The target is a DUF4440 domain-containing protein from Pseudomonadota, with the sequence: MPSEKELTAHQSVIELHQWIEDVFTGRAGHPSTLEKLLSSFSASFSMITIKGQLIGLAEVETLFRQQSSGRPELRIEIDACETLAETAESVVCRYRETHHWQGSVQSRWSLAIIDIDNGQPVWRYLHETAIAQ

The starting design is a 68-residue minibinder: MSELEELLEKLEELVKKNPDSHKLRQQVRFLLSAYRKSGGDEKADKFIFRNLKAVEELFKEWLEEKKQ

Here is the predicted structure of the unmutated complex.
């Protein structure tokens, strides 16, 4: 049976990407969505992008602000989310993330480390690997 | 318990017929899967209850999109 931490982490994978889509499409319409999105990351968050770049929260915030409303028909789909490891404080998830934009489809495998702090998911690390078409 | 599962099943059936509801579909499928994997216990009920607002918000968003 999945633990409460696992369920919370998997829900966060879904919600975070819905918020990302809302920001990129401009459907958010309300600054609180960007605030919710940014508050989901650890101050020490880091990630490896699909291009192999190591970036931190400041660069991620810049990306979200610069790309806001820049992809009005973007659709992001999440599937194949599995827990690879669980500790007392964290869940390690692997999931597939697929972007549909202007007739193109681009997928990636993503690995995330999500800390569960008093029932709240806090993203510590994200590692993306592009899926070749 | 059966009422929450029944609600999620009806929502899943509705979204299957409307593929432009991808955010709602993903949320409902996840919650239903989580409920079934947990065997319908109290933990699963609490989890689904906490996430009903997310389902409500996505449902409203989907209805607004269909008006266009």
């Amino acid at each position: 049976m999945p633990s409460e931490k696992e369920l919370t982490a998997h829900q966060s994978v879904i919600e975070l990407h819905q918020w990302i889509e809302d920001v990129f499409t401009g459907r958010a319409g309300h600054p609180s969505t960007l605030e919710k999105l940014l508050s989901s990351f650890s101050a020490s968050f880091s990630m490896i992008t699909i291009k192999g770049q190591l970036i931190g929260l400041a660069e991620v915030e810049t990306l979200f602000r610069q790309q806001s409303s820049g992809r009005p028909e973007l659709r992001i789909e999440i599937d194949a989310c599995e827990t690879l490891a669980e500790t007392a404080e964290s869940v390690v998830c692997r999931y597939r993330e697929t972007h549909h934009w202007q007739g193109s489809v681009q997928s990636r495998w993503s690995l995330a480390i999500i800390d569960i702090d008093n029932g709240q998911p806090v993203w510590r690390y994200l590692h993306e690997t592009a899926i070749a078409q | 318990m059966s009422e929450l599962e029944e609600l999620l099943e009806k929502l899943e059936e509705l979204v299957k017929k409307n593929p432009d509801s991808h955010k709602l579909r993903q949320q409902v499928r996840f919650l239903l899967s989580a409920y079934r994997k947990s065997g319908g216990d109290e933990k699963a009920d609490k989890f689904i209850f906490r996430n009903l607002k997310a389902v409500e918000e996505l449902f409203k968003e989907w209805l607004e999109e269909k008006k266009q």

The site comprises the target's N-terminus, a helical face bearing Leu7, Gln11, Ile14 and Gln18, and a neighbouring strand from Arg75 to Ile78. Acidic target residues flank this face, with Glu4 and Glu6 at one end and Glu21 and Asp22 at the other. The binder meets it with its second and third helices. All structures and binding effects described here are computed rather than measured. Each design is compared with its parent, the best design so far.

The first design combines Lys23Arg and Gln27Phe on the binder's second helix. Lys23 touches target Gln18 and pairs with Asp22, while Gln27 hydrogen-bonds to target Gln11. Prediction places the pair far below the parent. No reliable bound arrangement emerges, so the contacts offer no explanation.

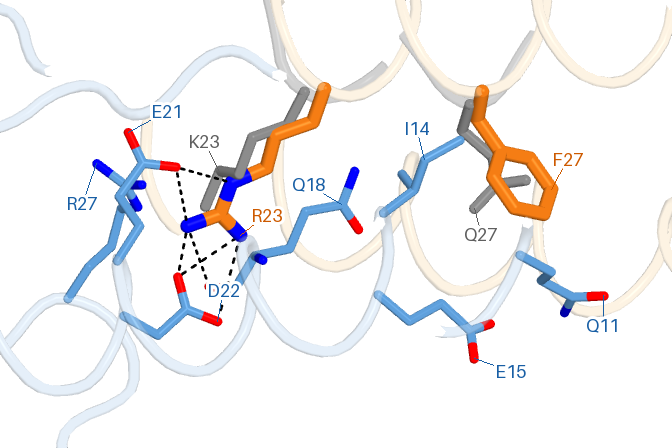
Lys23Arg and Gln27Phe near target Gln11, Gln18 and Asp22, with old side chains in gray, new ones in orange and target residues in blue. The close-ups each come from a single predicted structure, whose polar contacts are dashed; the text goes by what most predictions agree on, which may be fewer bonds.

Gln27Leu replaces the same partner of target Gln11, and Phe47Val replaces a third-helix ring resting on target Leu7 and Gln11. If both edits are made, the binder is expected to bind far worse. Its position becomes uncertain, perhaps because a hydrogen-bonding group and a broad packing surface disappear together.

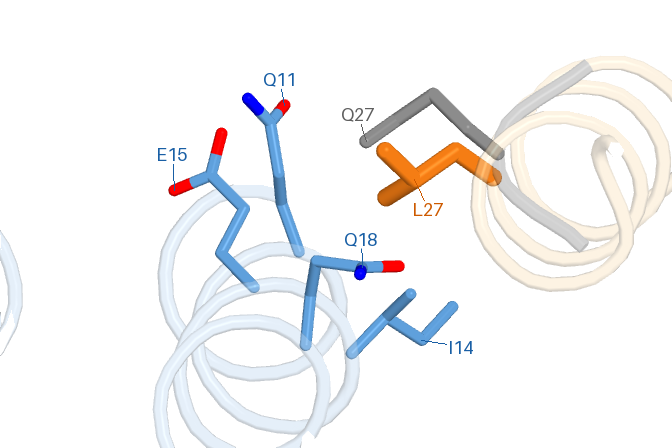
Gln27Leu beside target Gln11, Ile14, Glu15 and Gln18.

Lys37Arg alters a second-helix residue lying against target Pro2. Given this edit, the binder is predicted to bind better. Arg37 keeps that contact and adds a salt bridge to target Glu6, plausibly because its broader guanidinium group reaches the carboxylate more readily. This design becomes the parent.

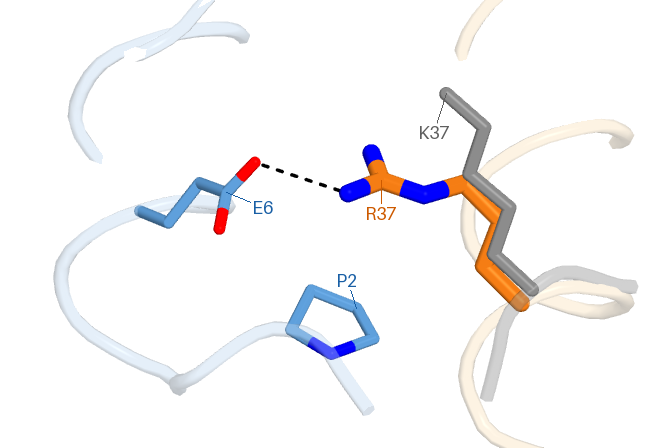
Lys37Arg with target Pro2 and Glu6.

Phe30Val shortens a second-helix residue seated among target Leu7, His10, Gln11 and Ile14, while Arg37Leu replaces the partner of target Pro2 and Glu6. The computed ranking puts this design far below the parent. No dependable complex is obtained; lost aromatic packing, lost charge or both may be responsible.

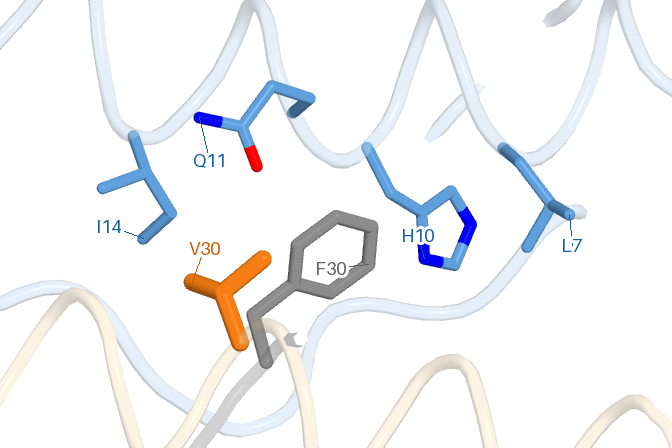
Phe30Val among target Leu7, His10, Gln11 and Ile14.

Lys23Tyr and Lys43Glu replace lysines that contact, respectively, target Gln18, Glu21 and Asp22, and the backbone of target Pro2. If they are made, predicted binding is worse. Tyr23 lies against target Ile14 and Gln18 without the Asp22 salt bridge, and Glu43, on the third helix, approaches the like-charged target Glu4. Either change could suit this acidic surface poorly.

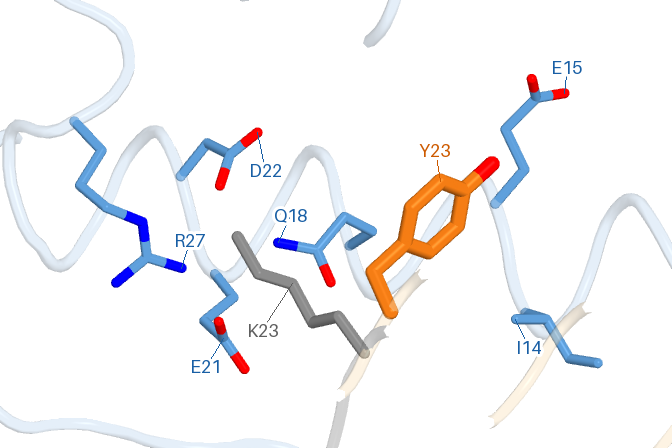
Lys23Tyr near target Ile14, Gln18, Glu21 and Asp22.

Phe47Trp enlarges the ring that covers target Leu7 and Gln11. With this edit, the binder is expected to bind about as well as before. Trp47 also reaches target Glu4 and hydrogen-bonds to Thr8, but binder Asn51 loses its hold on target Gln11. Gains and losses may cancel, and the parent stays.

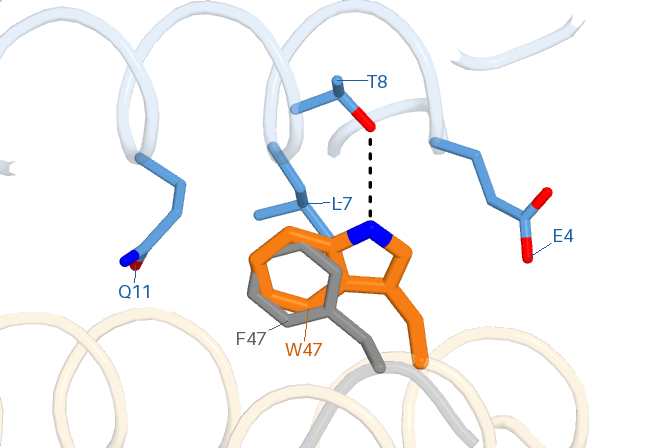
Phe47Trp against target Glu4, Leu7, Thr8 and Gln11.

Lys23Glu reverses the charge paired with target Asp22, and Gln27Tyr replaces the amide bonded to target Gln11. Modelling ranks the combination far below the parent. The binder cannot be placed with confidence, although repulsion between Glu23 and target Glu21 and Asp22 is a plausible contributor.

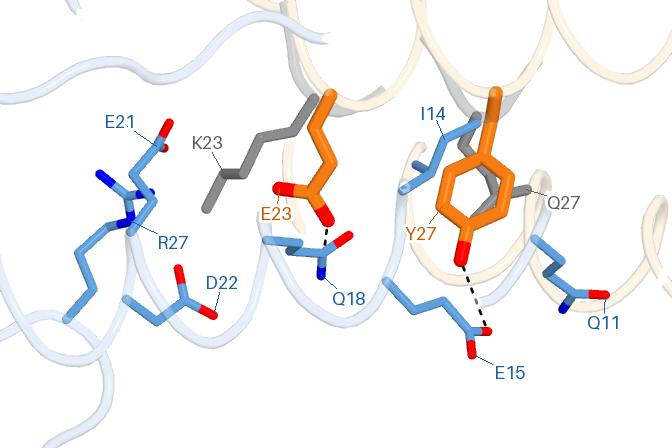
Lys23Glu and Gln27Tyr facing target Gln11, Gln18, Glu21 and Asp22.

Phe47Trp returns at the contact with target Leu7 and Gln11, now alongside Ala54Lys, at a third-helix position that only grazes target Glu15. If both are made, binding is predicted to improve. Trp47 again bonds to target Thr8, while Lys54 lies along target Gln11 and forms a salt bridge with Glu15. Since Phe47Trp alone is about neutral, the lysine appears to supply the gain, at least in the presence of tryptophan. Both edits are carried forward.

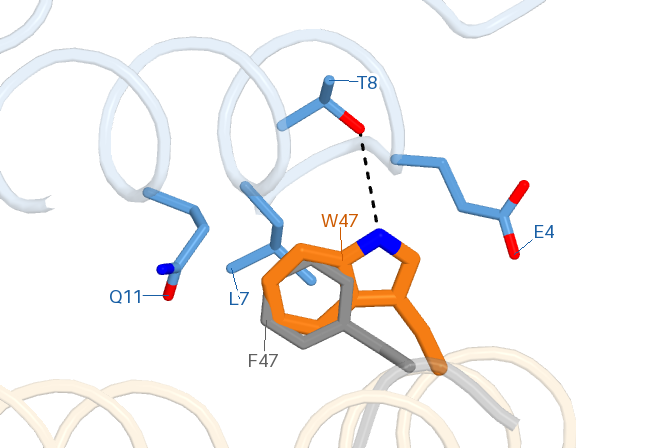
Phe47Trp with target Glu4, Leu7, Thr8 and Gln11.

Gln26Asp changes a second-helix residue touching target Glu77 and the Ile78 backbone, and Phe30Ser removes the ring from target Leu7, His10, Gln11 and Ile14. Given these edits, the binder is predicted to bind far worse. Asp26 retains the backbone hydrogen bond, but Ser30 reaches only target Ile14. Reduced packing is a probable cause, though a new negative charge near target Glu77 may contribute.

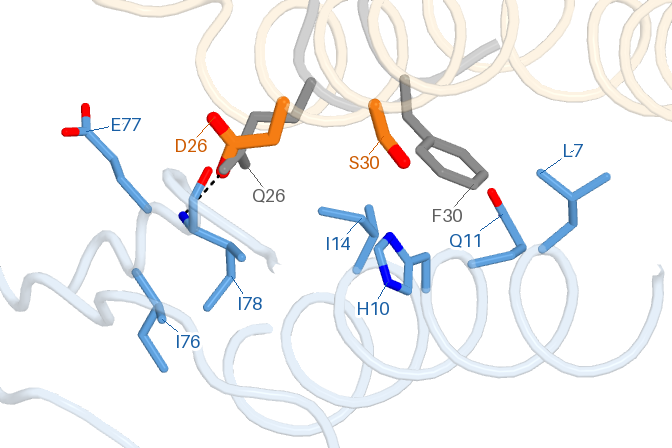
Gln26Asp and Phe30Ser near target Leu7, His10, Ile14, Glu77 and Ile78.

Trp47Val replaces the ring spanning target Glu4, Leu7, Thr8 and Gln11, while Glu61Arg reverses a third-helix charge near target Asp22. Prediction places this design below the parent. Arg61 forms a salt bridge with that aspartate, but Val47 touches only target Leu7, suggesting that the new pairing cannot repay the lost packing.

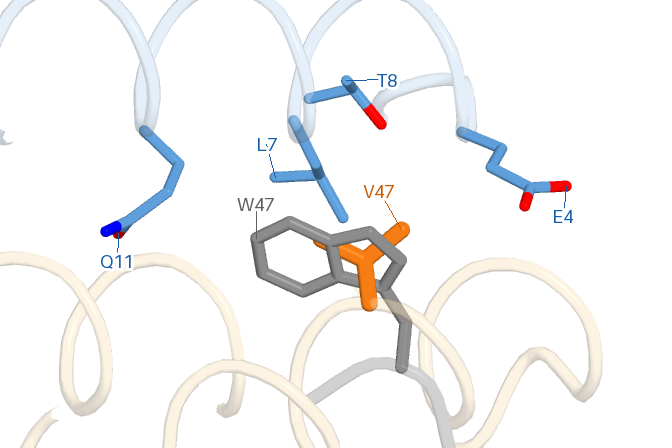
Trp47Val beside target Glu4, Leu7, Thr8 and Gln11.

His22Tyr alters a second-helix contact with target Glu21 and Arg75, and Arg37Pro alters the contact with target Pro2 and Glu6. If both are made, far weaker binding is expected. Tyr22 keeps its neighbours and adds target Glu77, whereas Pro37 makes no lasting contact. Besides removing the salt bridge, proline may distort the helix, because it lacks a backbone amide hydrogen.

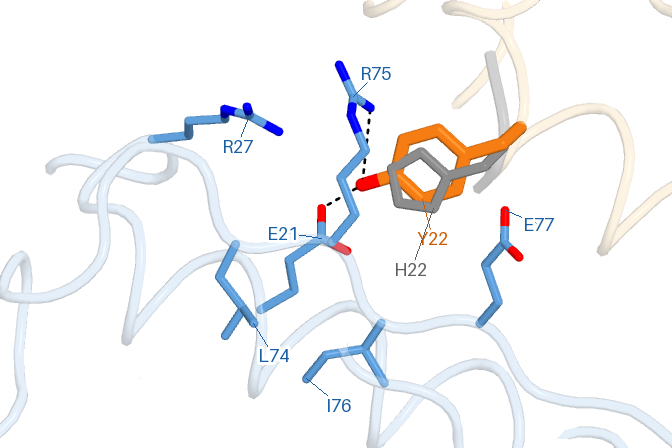
His22Tyr near target Glu21, Arg75 and Glu77.

His22Arg, on its own, replaces the same partner of target Glu21 and Arg75. Given this edit, the binder is expected to bind much as the parent does. Arg22 forms salt bridges with target Glu21 and Glu77 but sits near the positive Arg75, and binder Gln26 loses its bond to target Ile78. These effects seem to balance, and the edit is not kept.

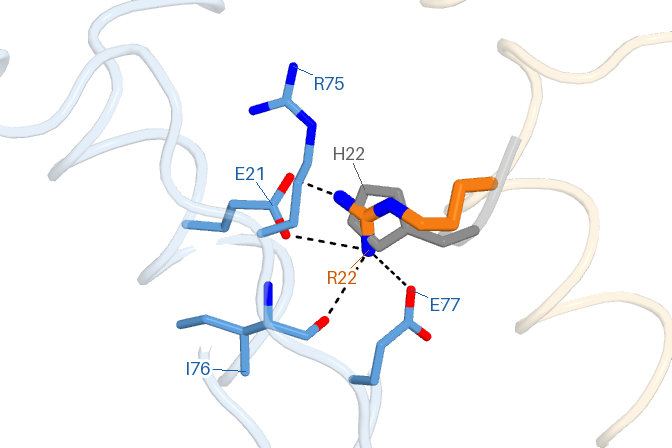
His22Arg with target Glu21, Arg75, Ile76 and Glu77.

Trp47Thr puts a small polar residue where the indole meets target Glu4, Leu7, Thr8 and Gln11. The calculation ranks it far below the parent. No convincing complex is found, and because this is a single edit, it suggests that position 47 needs a substantial nonpolar surface.

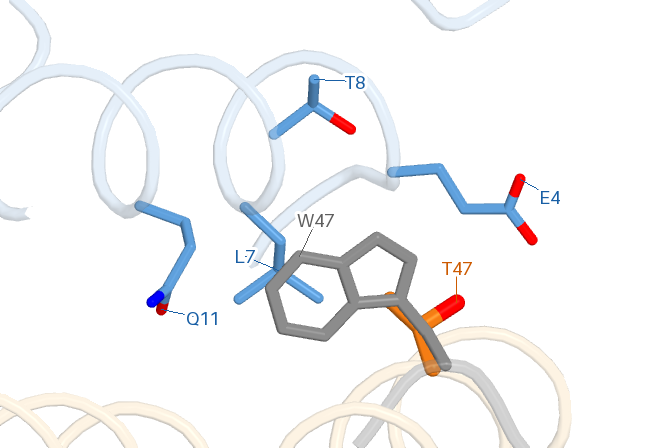
Trp47Thr facing target Glu4, Leu7, Thr8 and Gln11.

Lys23Arg and Gln27Phe recur on the current parent, where Lys23 contacts target Gln18 and Asp22, and Gln27 bonds to target Gln11. If they are made here, modelled binding is far worse. Arg23 pairs with target Glu21 and Asp22, while Phe27 rests on target Gln11 without a hydrogen bond, and binder Leu58 leaves target Gln18. These contacts do not readily explain so large a drop.

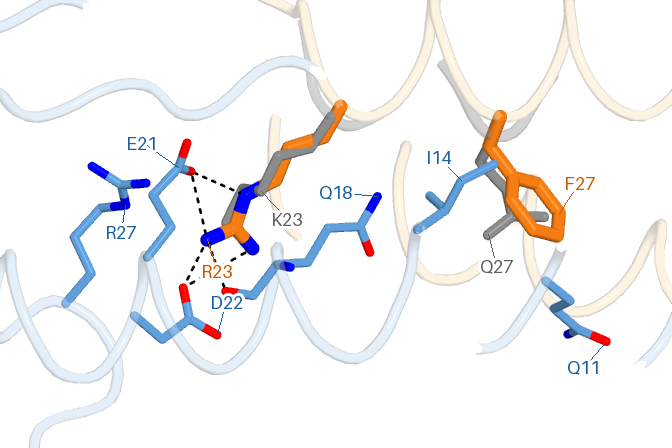
Lys23Arg and Gln27Phe beside target Gln11, Gln18, Glu21 and Asp22.

Leu31Tyr changes a second-helix residue that just brushes target Gln11, and Ala44Leu lengthens a third-helix residue with no consistent target contact. With both edits, the binder is predicted to bind better. Tyr31 remains peripheral, but Leu44 nestles against target Met1, Pro2 and Glu4. Binder Gln27 gains a bond to target Gln18, while binder Arg50 and Lys54 lose their salt bridges. Packing at the target's N-terminus may explain the gain, although neither edit is tested alone. Both pass into the new parent.

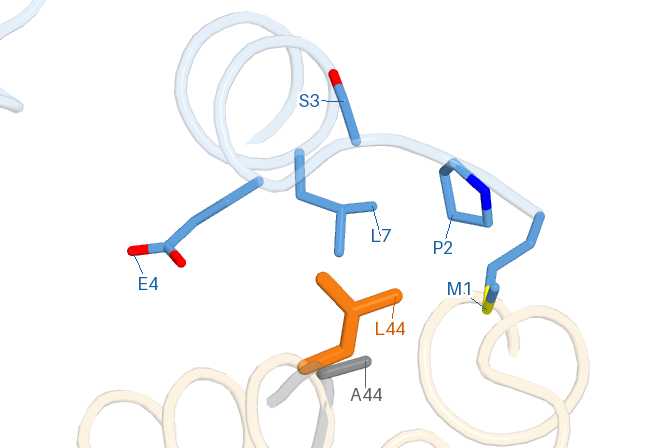
Ala44Leu near target Met1, Pro2, Ser3, Glu4 and Leu7.

His22Tyr and Lys23Glu alter adjacent residues, the first touching target Glu21, Arg75 and Glu77, the second target Gln18, Glu21 and Asp22. Prediction puts the pair far below the parent. The bound arrangement is unresolved, but a glutamate facing two target acids would again be expected to repel them.

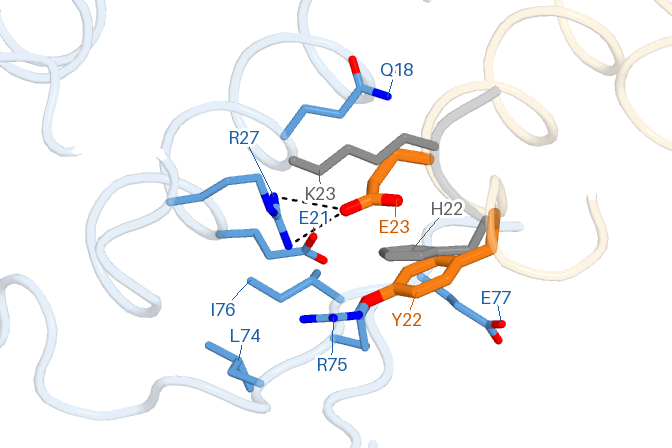
His22Tyr and Lys23Glu near target Gln18, Glu21, Arg75 and Glu77.

Gln27Phe replaces an amide now bonded to target Gln18, and Trp62Tyr changes a third-helix ring that scarcely reaches the same residue. If both are made, the binder is predicted to bind about equally well, and the parent is retained. Phe27 lies across target Ile14, Glu15 and Gln18, while Tyr62 has no stable contact. Packing may compensate for the hydrogen bond here, so the earlier losses involving Phe27 could reflect Lys23Arg or the different parents.

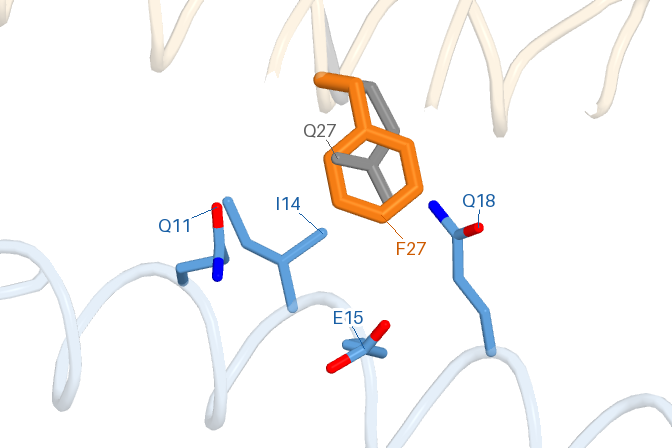
Gln27Phe against target Gln11, Ile14, Glu15 and Gln18.

The best design overall carries Leu31Tyr, Lys37Arg, Ala44Leu, Phe47Trp and Ala54Lys. Its interface is modelled with confidence, and its predicted binding is far better than that of the start. Its sequence is: MSELEELLEKLEELVKKNPDSHKLRQQVRFYLSAYRRSGGDEKLDKWIFRNLKKVEELFKEWLEEKKQ

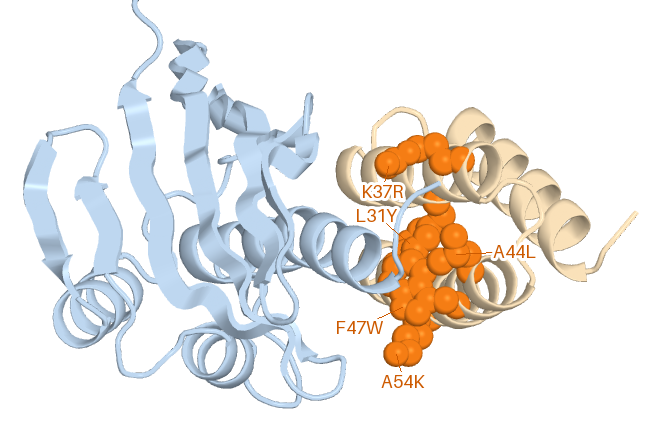
The whole final complex, with the target in pale blue, the binder in pale orange and side chains that differ from the start as orange spheres.

Against this target, the predictions favor large aromatic residues over the helical face, with binder Phe30 covering target Leu7, His10, Gln11 and Ile14, and tryptophan or phenylalanine at binder position 47. They also favor positive residues opposite the acids: Arg37 at target Glu6, Lys23 at target Glu21 and Asp22, and probably Lys54 near target Glu15, although that salt bridge does not persist. Leu44, introduced together with Tyr31, extends the packing to the target's N-terminus, while binder His22 and Gln26 hydrogen-bond to the strand. Binder position 22 tolerates arginine, and position 27 accepts phenylalanine in one setting only. The predictions argue against small side chains at binder position 47 and, on the evidence of paired edits, against shrinking Phe30, replacing Lys23 (particularly with glutamate), or exchanging Arg37 for leucine or proline.